Student: The target is a FeoA domain-containing protein from Desulfovibrionales: MGAYPLNHFPSGSKVTISSLNAGNGARSKLYAMGLTPGTSIEITSCGGGPCRMKVRNSELVLGQGLASKILAFSSE

The starting design is an antibody Fv: VH: EVQLQESGPSLVKPSQTLSLTCSVTGDSITSGPWSWIRKFPGNKLEYMGYISYSGSAYYHPSLKSRISITRDTSKNQYYLQLNSVTTEDTATYYCARDPLDYWGQGTSVTVSS VL: DIVLTQSPATLSVTPGDSVSLSCRASQSVGTLLHWYQQKSHESPRLLIKYASTRVSGIPSRFSGSGSGTDFTLSINSVETEDFGMYFCQQVFTLPNTFGGGTKLEIK

Predicted complex (target, then binder):
């Protein structure tokens, strides 16, 4: 399984961030939220609306635009 | 057992649209990403894009203006459409399941007048 | 795009030799690199996923190593069925890219 935009994973997926496909502004926002390469994410929902996820026991919500800038691969 | 099979024309004229079908058995095309890859003369491989579990597609940036990947879940098939082809699109085209562990046999497409 | 450079372009060996094939990435891809074999008139066959994990059914003489930018596919004691093309692929970022291949041929 390769790395894909975060919003292309089904709900319940457990993934690891491989890289951010983002310009400096969006990259800074994502880093400030603790979303960096190597970070583990559990996607709780992302079908058509905002992406909800768990990161380090905290819950985050990203719009489709920012979620699509995060490349992640399945942790299995 | 998962099997993929490409089908479509072997000869397409320049400026026309190349249309290929991948028929999948042994797995649902809604289960994950399904890809199109092509191999040019000279053994160069190109990852053209994929269709995700939800039907959203990703396209290689160099092809984005003229490529479409779609599916028909009732037939368990997904499709490649490549518009405005030139001789540089001559290649063997493969469909494959990600993580590219199952490939179709490939179909040779020549673009020639 | 991440460029993968495979070397050598051609490797001529006698069955029984042990060989190493190199893949170098233009930037770090972590361990998100796969190796494929393609024999004449066949589809590519996944050998090694994630730099070092051999796929079920692949003979133990195949192994992969490396991370970051430098990756190696090793074949201990090449057998006659091993001749063909070998490609690396990075799956770290989109677009995914392939190396130019190494042809393993009989000396």
């Amino acid at each position: 399984m390769g790395a894909y935009p975060l919003n292309h994973f089904p709900s319940g997926s457990k993934v690891t961030i491989s890289s951010l496909n983002a310009g400096n502004g969006a990259r800074s926002k994502l880093y400030a939220m603790g979303l960096t390469p190597g970070t583990s994410i559990e996607i709780t929902s992302c079908g058509g609306g905002p992406c909800r996820m768990k990161v380090r026991n905290s819950e985050l919500v990203l719009g489709q635009g920012l979620a699509s800038k995060i490349l992640a691969f399945s942790s299995e | 057992e998962v099997q993929l099979q490409e089908s479509g024309p072997s000869l397409v004229k320049p400026s026309q649209t190349l249309s290929l079908t991948c028929s999948v058995t042994g797995d649902s095309i809604t289960s994950g990403p399904w890809s199109w890859i092509r191999k040019f003369p000279g053994n160069k491989l190109e990852y053209m894009g994929y269709i995700s579990y939800s039907g959203s597609a990703y396209y290689h940036p160099s092809l984005k203006s003229r490529i479409s990947i779609t599916r028909d879940t009732s037939k368990n098939q997904y499709y490649l459409q490549l518009n405005s082809v030139t001789t540089e699109d001559t290649a063997t085209y493969y469909c494959a399941r990600d993580p590219l562990d199952y490939w179709g046999q490939g179909t040779s497409v020549t673009v020639s007048s | 795009d991440i460029v993968l450079t495979q070397s050598p372009a051609t490797l001529s060996v006698t069955p029984g030799d042990s060989v190493s094939l190199s893949c170098r990435a233009s930037q770090s891809v972590g361990t998100l690199l796969h190796w494929y074999q393609q024999k004449s008139h066949e589809s590519p066959r996944l050998l090694i996923k994630y730099a070092s994990t051999r796929v079920s059914g692949i003979p133990s003489r195949f192994s992969g190593s490396g991370s970051g930018t430098d990756f190696t596919l090793s074949i201990n004691s090449v057998e006659t069925e091993d001749f063909g093309m070998y490609f690396c692929q990075q799956v770290f970022t989109l677009p995914n890219t392939f190396g130019g291949g190494t042809k393993l041929e009989i000396k």

How does it sit?

Tutor: Mostly over the target's N-terminal stretch. Numbering is sequential along each chain, and residues without a VH or VL tag are the target's. VH Pro33, Tyr50 and Asp98 gather around Tyr4, while VH Tyr50, Ser52, Tyr53 and Ser56 meet His8. VL Tyr50 and Val91 hold Met1 through Ala3, VL Leu94 rests on Pro5, and VL Phe92 and Leu32 reach Ser18, Ser19 and Phe73. Every structure and outcome here is computed, with nothing measured in a lab.

Student: What does VH P33F + D101N do?

Tutor: It gives a predicted gain and becomes the running best. VH Pro33 touched only Tyr4, whereas the larger phenylalanine also reaches His8 and Phe9. VH 101 has no steady contact either way, so aromatic packing is the likelier cause, though the swaps aren't separated.

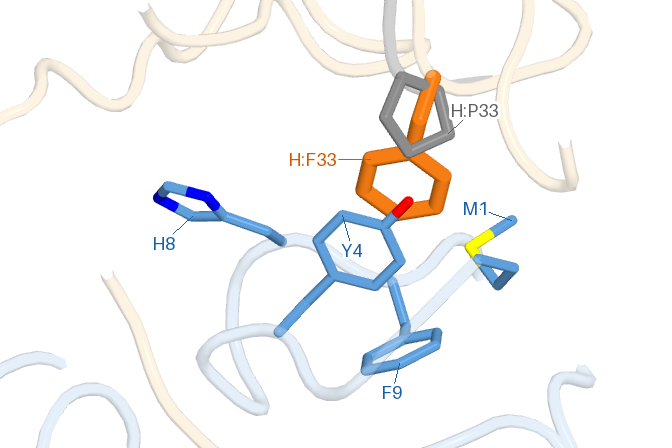
VH P33F beside target Met1, Tyr4, His8 and Phe9, with the old side chain gray, the new one orange and target residues blue. Dashes in these pictures mark polar contacts in a single prediction; a bond that most other predictions lack is treated as absent in the text.

Student: And VH Y50N + S52G on top of that?

Tutor: This mutant ranks far worse, with no reliable placement on the target. VH Tyr50 packed against Tyr4 and His8 and hydrogen-bonded to His8, while VH Ser52 only grazed His8. Losing the ring probably matters more.

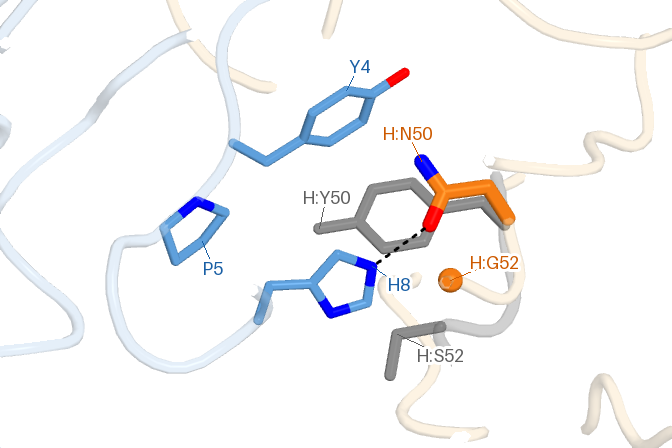
VH Y50N + S52G near target Tyr4, Pro5 and His8.

Student: What about VH Y50F + VL Y50V?

Tutor: It underperforms in silico. VH Phe50 keeps the packing but lacks the hydroxyl that bonded to His8. VH Ser52 picks up a bond to His8, while VH Ser56 loses its packing there. The hydroxyl may matter, though the VL swap also gives up a faint touch on Ser74.

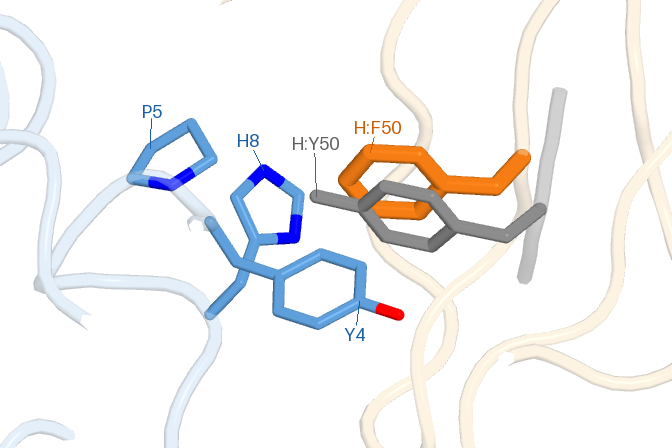
VH Y50F near target Tyr4, Pro5 and His8.

Student: VH L100I + VL L94F?

Tutor: That is a predicted loss. VL Leu94 lay against Pro5, but phenylalanine packs on Tyr4 instead, perhaps fitting the original spot poorly. VH Ser56 again loses its His8 packing, and VH 100 makes no steady contact.

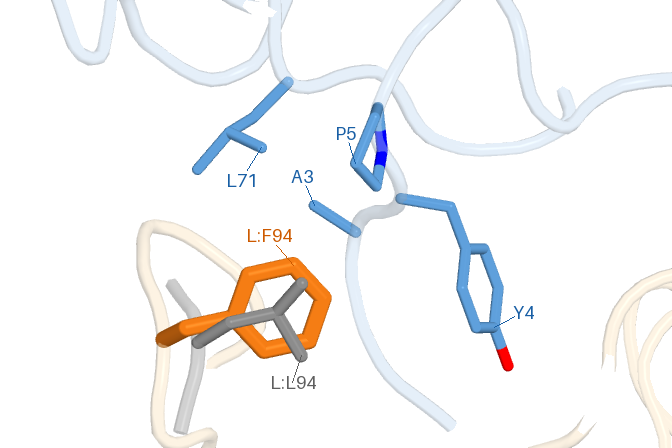
VL L94F near target Ala3, Tyr4, Pro5 and Leu71.

Student: How does VH S56G + L100G + VL V91T fare?

Tutor: It ranks far better and is the new running best. VL Thr91 keeps valine's Gly2 packing and backbone bond with Ala3, and adds a hydrogen bond to the Met1 backbone. VH Asp98 now bonds there too, and VL His34 and Leu46 pack against Met1. VH Gly56 only brushes His8. The hydroxyl seems to suit the exposed backbone, and VH Gly100 may make room without touching the target, but no single swap can take the credit.

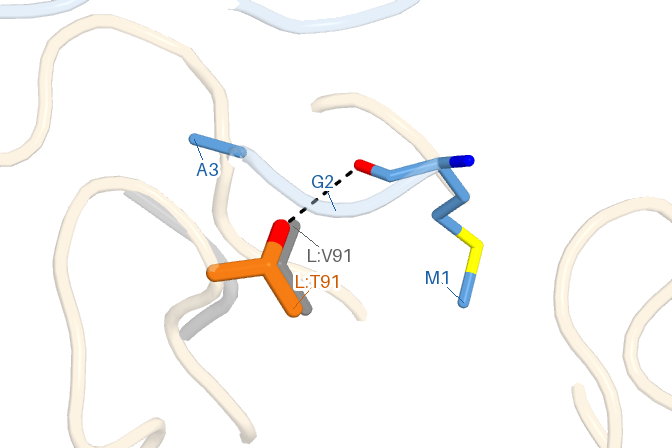
VL V91T beside target Met1, Gly2 and Ala3.

Student: Then VH Y53Q + VL Q89L?

Tutor: The predicted effect is negative. VH Tyr53 spanned His8, Phe9 and Pro10 and bonded to the Phe9 backbone. Glutamine bonds to the His8 backbone but packs only on Pro10, suggesting a broad ring covers this patch better. VL 89 also loses its faint contact with Met1.

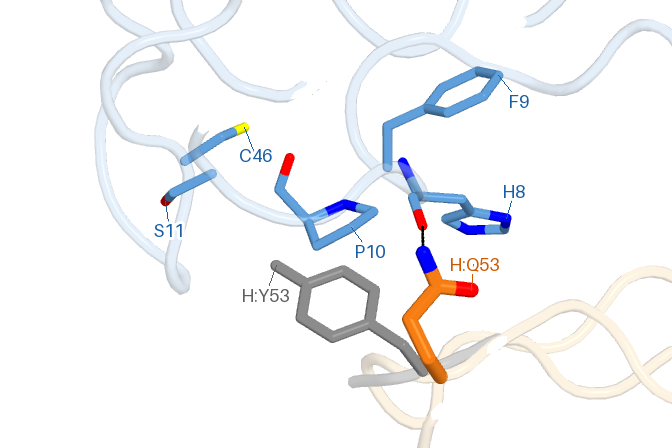
VH Y53Q near target His8, Phe9, Pro10, Ser11 and Cys46.

Student: What happens with VH F33N + VL L94G?

Tutor: A large predicted loss, without a trustworthy pose. The swaps remove both the ring against Tyr4, His8 and Phe9 and the side chain against Pro5. Either could be responsible.

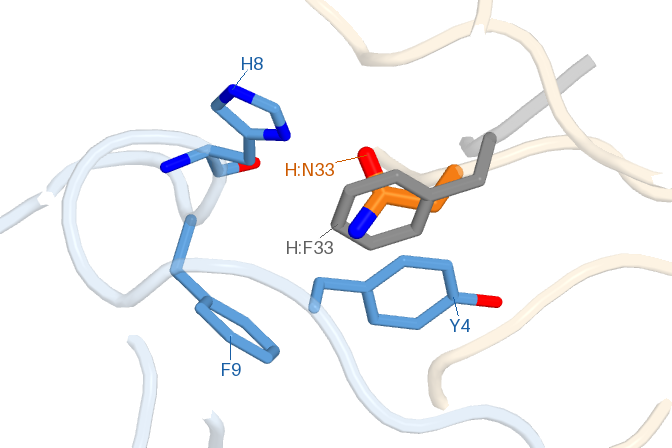
VH F33N near target Tyr4, His8 and Phe9.

Student: And VH Y53L + D98G?

Tutor: It ranks worse. VH Leu53 retains only Pro10. VH Asp98 bonded to Tyr4 and the backbone of Met1 and Gly2, whereas glycine just skims Tyr4. New Met1 contacts from VH Pro99 and VL His34 apparently don't compensate.

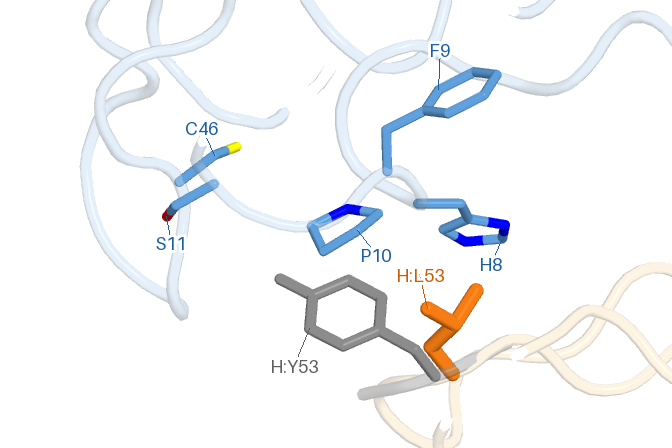
VH Y53L near target His8, Phe9, Pro10, Ser11 and Cys46.

Student: VL H34F + K49W?

Tutor: This mutant underperforms in silico. VL Phe34 still packs on Met1, while the framework tryptophan loses lysine's light touch there. Met1 gains contacts with VH Phe33 and Pro99 and trades packing for a bond with VL Tyr50, but loses VL Leu46 and its bond to VH Asp98. The bulkier rings may displace it.

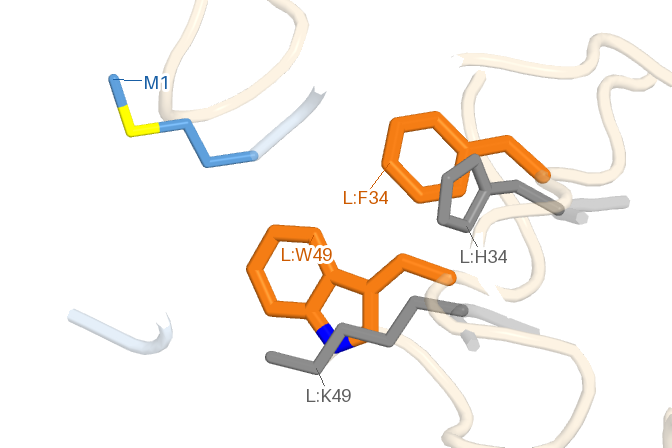
VL H34F + K49W beside target Met1.

Student: What comes of VH F33L + Y50K?

Tutor: It ranks far worse, and no dependable pose emerges. Both rings that met Tyr4 and His8 are gone, and leucine and a flexible, charged lysine presumably can't replace their flat faces.

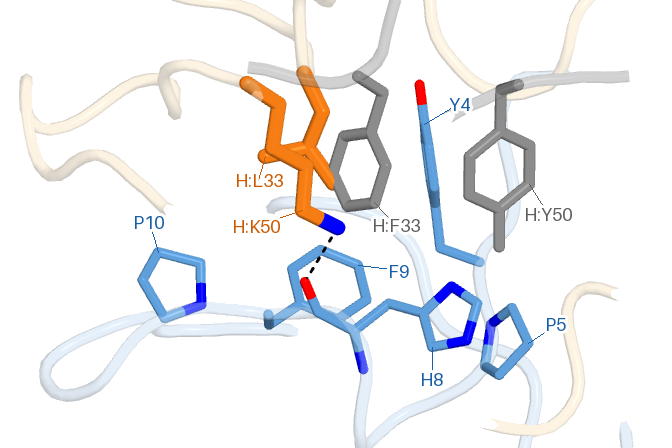
VH F33L + Y50K near target Tyr4, Pro5, His8, Phe9 and Pro10.

Student: And VH Y50T + Y53R?

Tutor: The predicted effect is strongly negative. VH Thr50 keeps only Tyr4 and VH Arg53 only Pro10, so both let go of His8 and lose their hydrogen bonds. VL Leu94 also comes off Pro5.

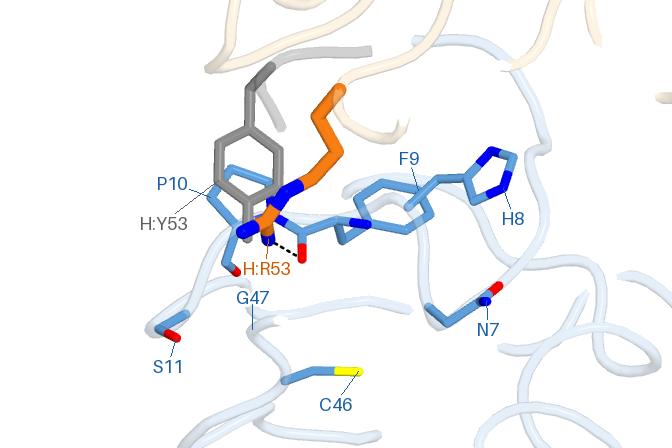
VH Y53R near target Asn7, His8, Phe9, Pro10, Ser11, Cys46 and Gly47.

Student: How about VH F33Y + Y50N?

Tutor: It is a predicted loss. VH Asn50 touches Tyr4 alone, while VH Tyr33 keeps Tyr4 and trades its other packing for a bond to the His8 backbone. VH Asp98 loses Met1 and Gly2, although VL gains contacts with Met1, Ser19 and Phe73. The new hydroxyl might partly cover for the missing one, but this background differs from the earlier VH Y50N mutant's in other ways too.

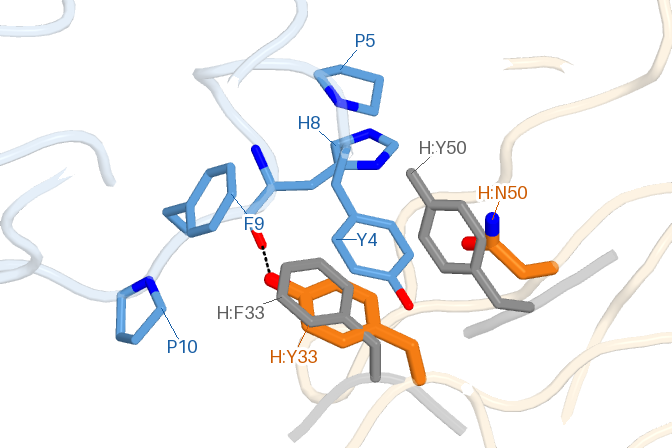
VH F33Y + Y50N near target Tyr4, Pro5, His8, Phe9 and Pro10.

Student: VH Y50D + D98E?

Tutor: The mutant underperforms badly in silico. VH Asp50 keeps Tyr4 but loses His8. VH Glu98 still bonds to the Gly2 backbone and packs on Tyr4, yet loses Met1 and the Tyr4 hydrogen bond. Its charge is unchanged, so the extra length may misplace the carboxylate.

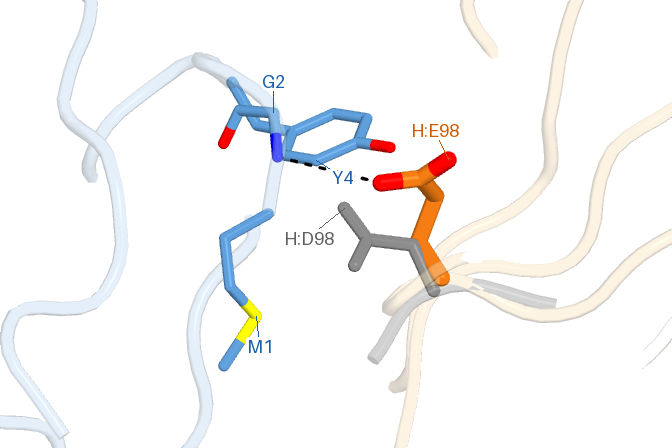
VH D98E beside target Met1, Gly2 and Tyr4.

Student: What does VH Y50R + N101D give?

Tutor: A large predicted loss, with no convincing placement. Arginine replaces the ring against Tyr4 and His8. VH Asn101 packs on Met1 in the running best, so restoring its charge may cost something too.

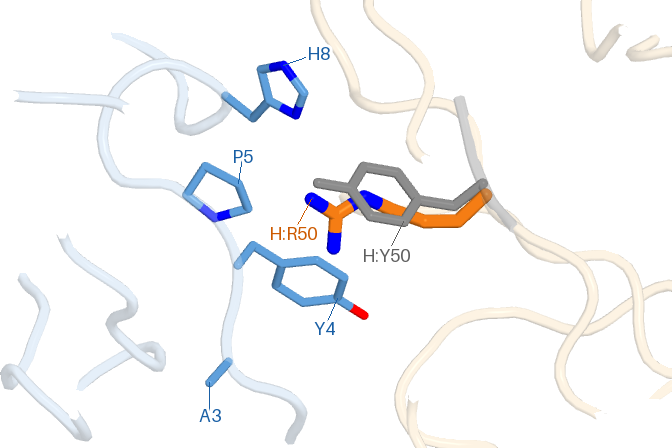
VH Y50R laid onto the earlier design's pose, near target Ala3, Tyr4, Pro5 and His8.

Student: And VH N101L + VL L94G?

Tutor: It ranks far worse, with the pose too uncertain to read. The swaps alter a neighbor of Met1 and strip the side chain from against Pro5. Both VL Gly94 mutants fare this way, which hints that the leucine matters, though each carries another swap.

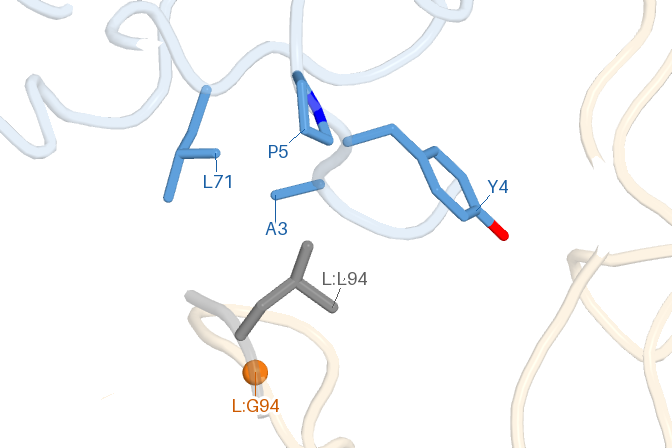
VL L94G near target Ala3, Tyr4, Pro5 and Leu71.

Student: VL K49M + F92Q?

Tutor: The predicted effect is negative. VL Gln92 keeps the backbone's bond to Ser18 and adds another to that residue, but loses the ring's packing on Ser19. VL 49 merely grazes Met1 either way. Coverage seems to count for more here than an extra polar contact.

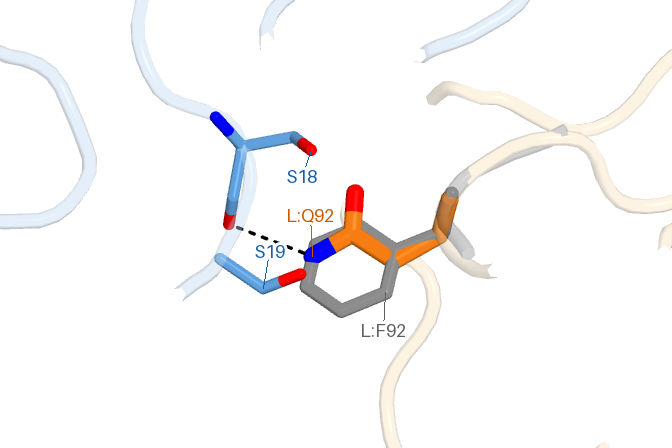
VL F92Q beside target Ser18 and Ser19.

Student: What about VH S54G + VL N96Y?

Tutor: It outperforms in silico and becomes the running best. VL Asn96 had no steady contact, but tyrosine reaches Gly2, Ala3 and Tyr4 and bonds to the Ala3 backbone. VH 54 stays off the target, so the ring probably helps by filling unused space, although it isn't tried alone.

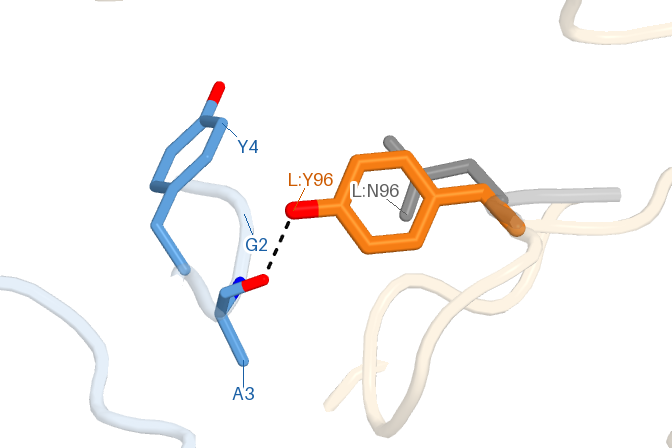
VL N96Y beside target Gly2, Ala3 and Tyr4.

Student: And VH A57P + VL S52T?

Tutor: It ranks about the same, so the running best stays. VH 57 only brushes His8 before and after, and VL 52 makes no steady contact.

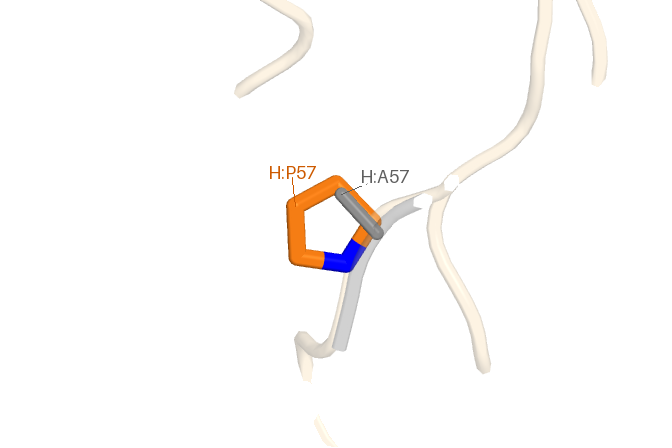
VH A57P, with no target residue close enough to be drawn.

Student: Which design is best overall?

Tutor: The one carrying VH P33F + S54G + S56G + L100G + D101N and VL V91T + N96Y. It ranks far better than the start, with a confidently predicted interface.

Its sequence is: VH: EVQLQESGPSLVKPSQTLSLTCSVTGDSITSGFWSWIRKFPGNKLEYMGYISYGGGAYYHPSLKSRISITRDTSKNQYYLQLNSVTTEDTATYYCARDPGNYWGQGTSVTVSS VL: DIVLTQSPATLSVTPGDSVSLSCRASQSVGTLLHWYQQKSHESPRLLIKYASTRVSGIPSRFSGSGSGTDFTLSINSVETEDFGMYFCQQTFTLPYTFGGGTKLEIK

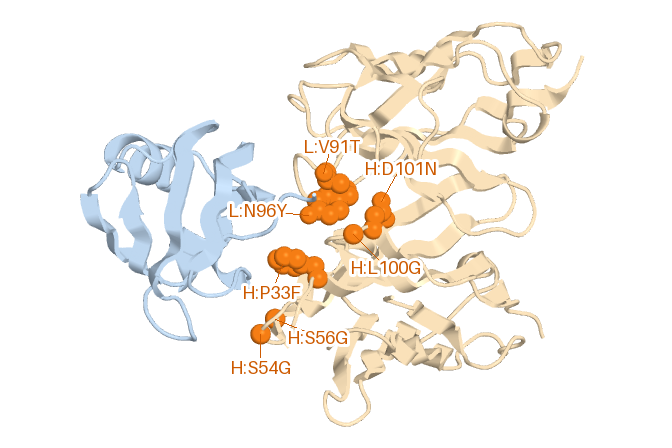
The final complex, with the target pale blue, the binder pale orange and side chains that differ from the start as orange spheres.

Student: So what does this target want from a binder?

Tutor: The predictions favor aromatic rings around Tyr4 and His8: phenylalanine at VH 33, and tyrosine at VH 50 with its hydroxyl bonded to His8. They also favor tyrosine at VH 53, which in the final design packs only on Pro10.

Along the backbone of Met1 through Ala3, they favor well-placed hydrogen-bonding groups from VH Asp98, VL Thr91 and VL Tyr96, with VL His34, Leu46 and Tyr50 cradling Met1. VL Leu94 suits Pro5, and VL Phe92 suits Ser18 and Ser19.

They argue against small or charged replacements for the rings, a longer or absent side chain at VH 98, glycine or phenylalanine at VL 94, and extra bulk at VL 34 and 49. Since swaps always come in groups, each single-position preference remains an inference.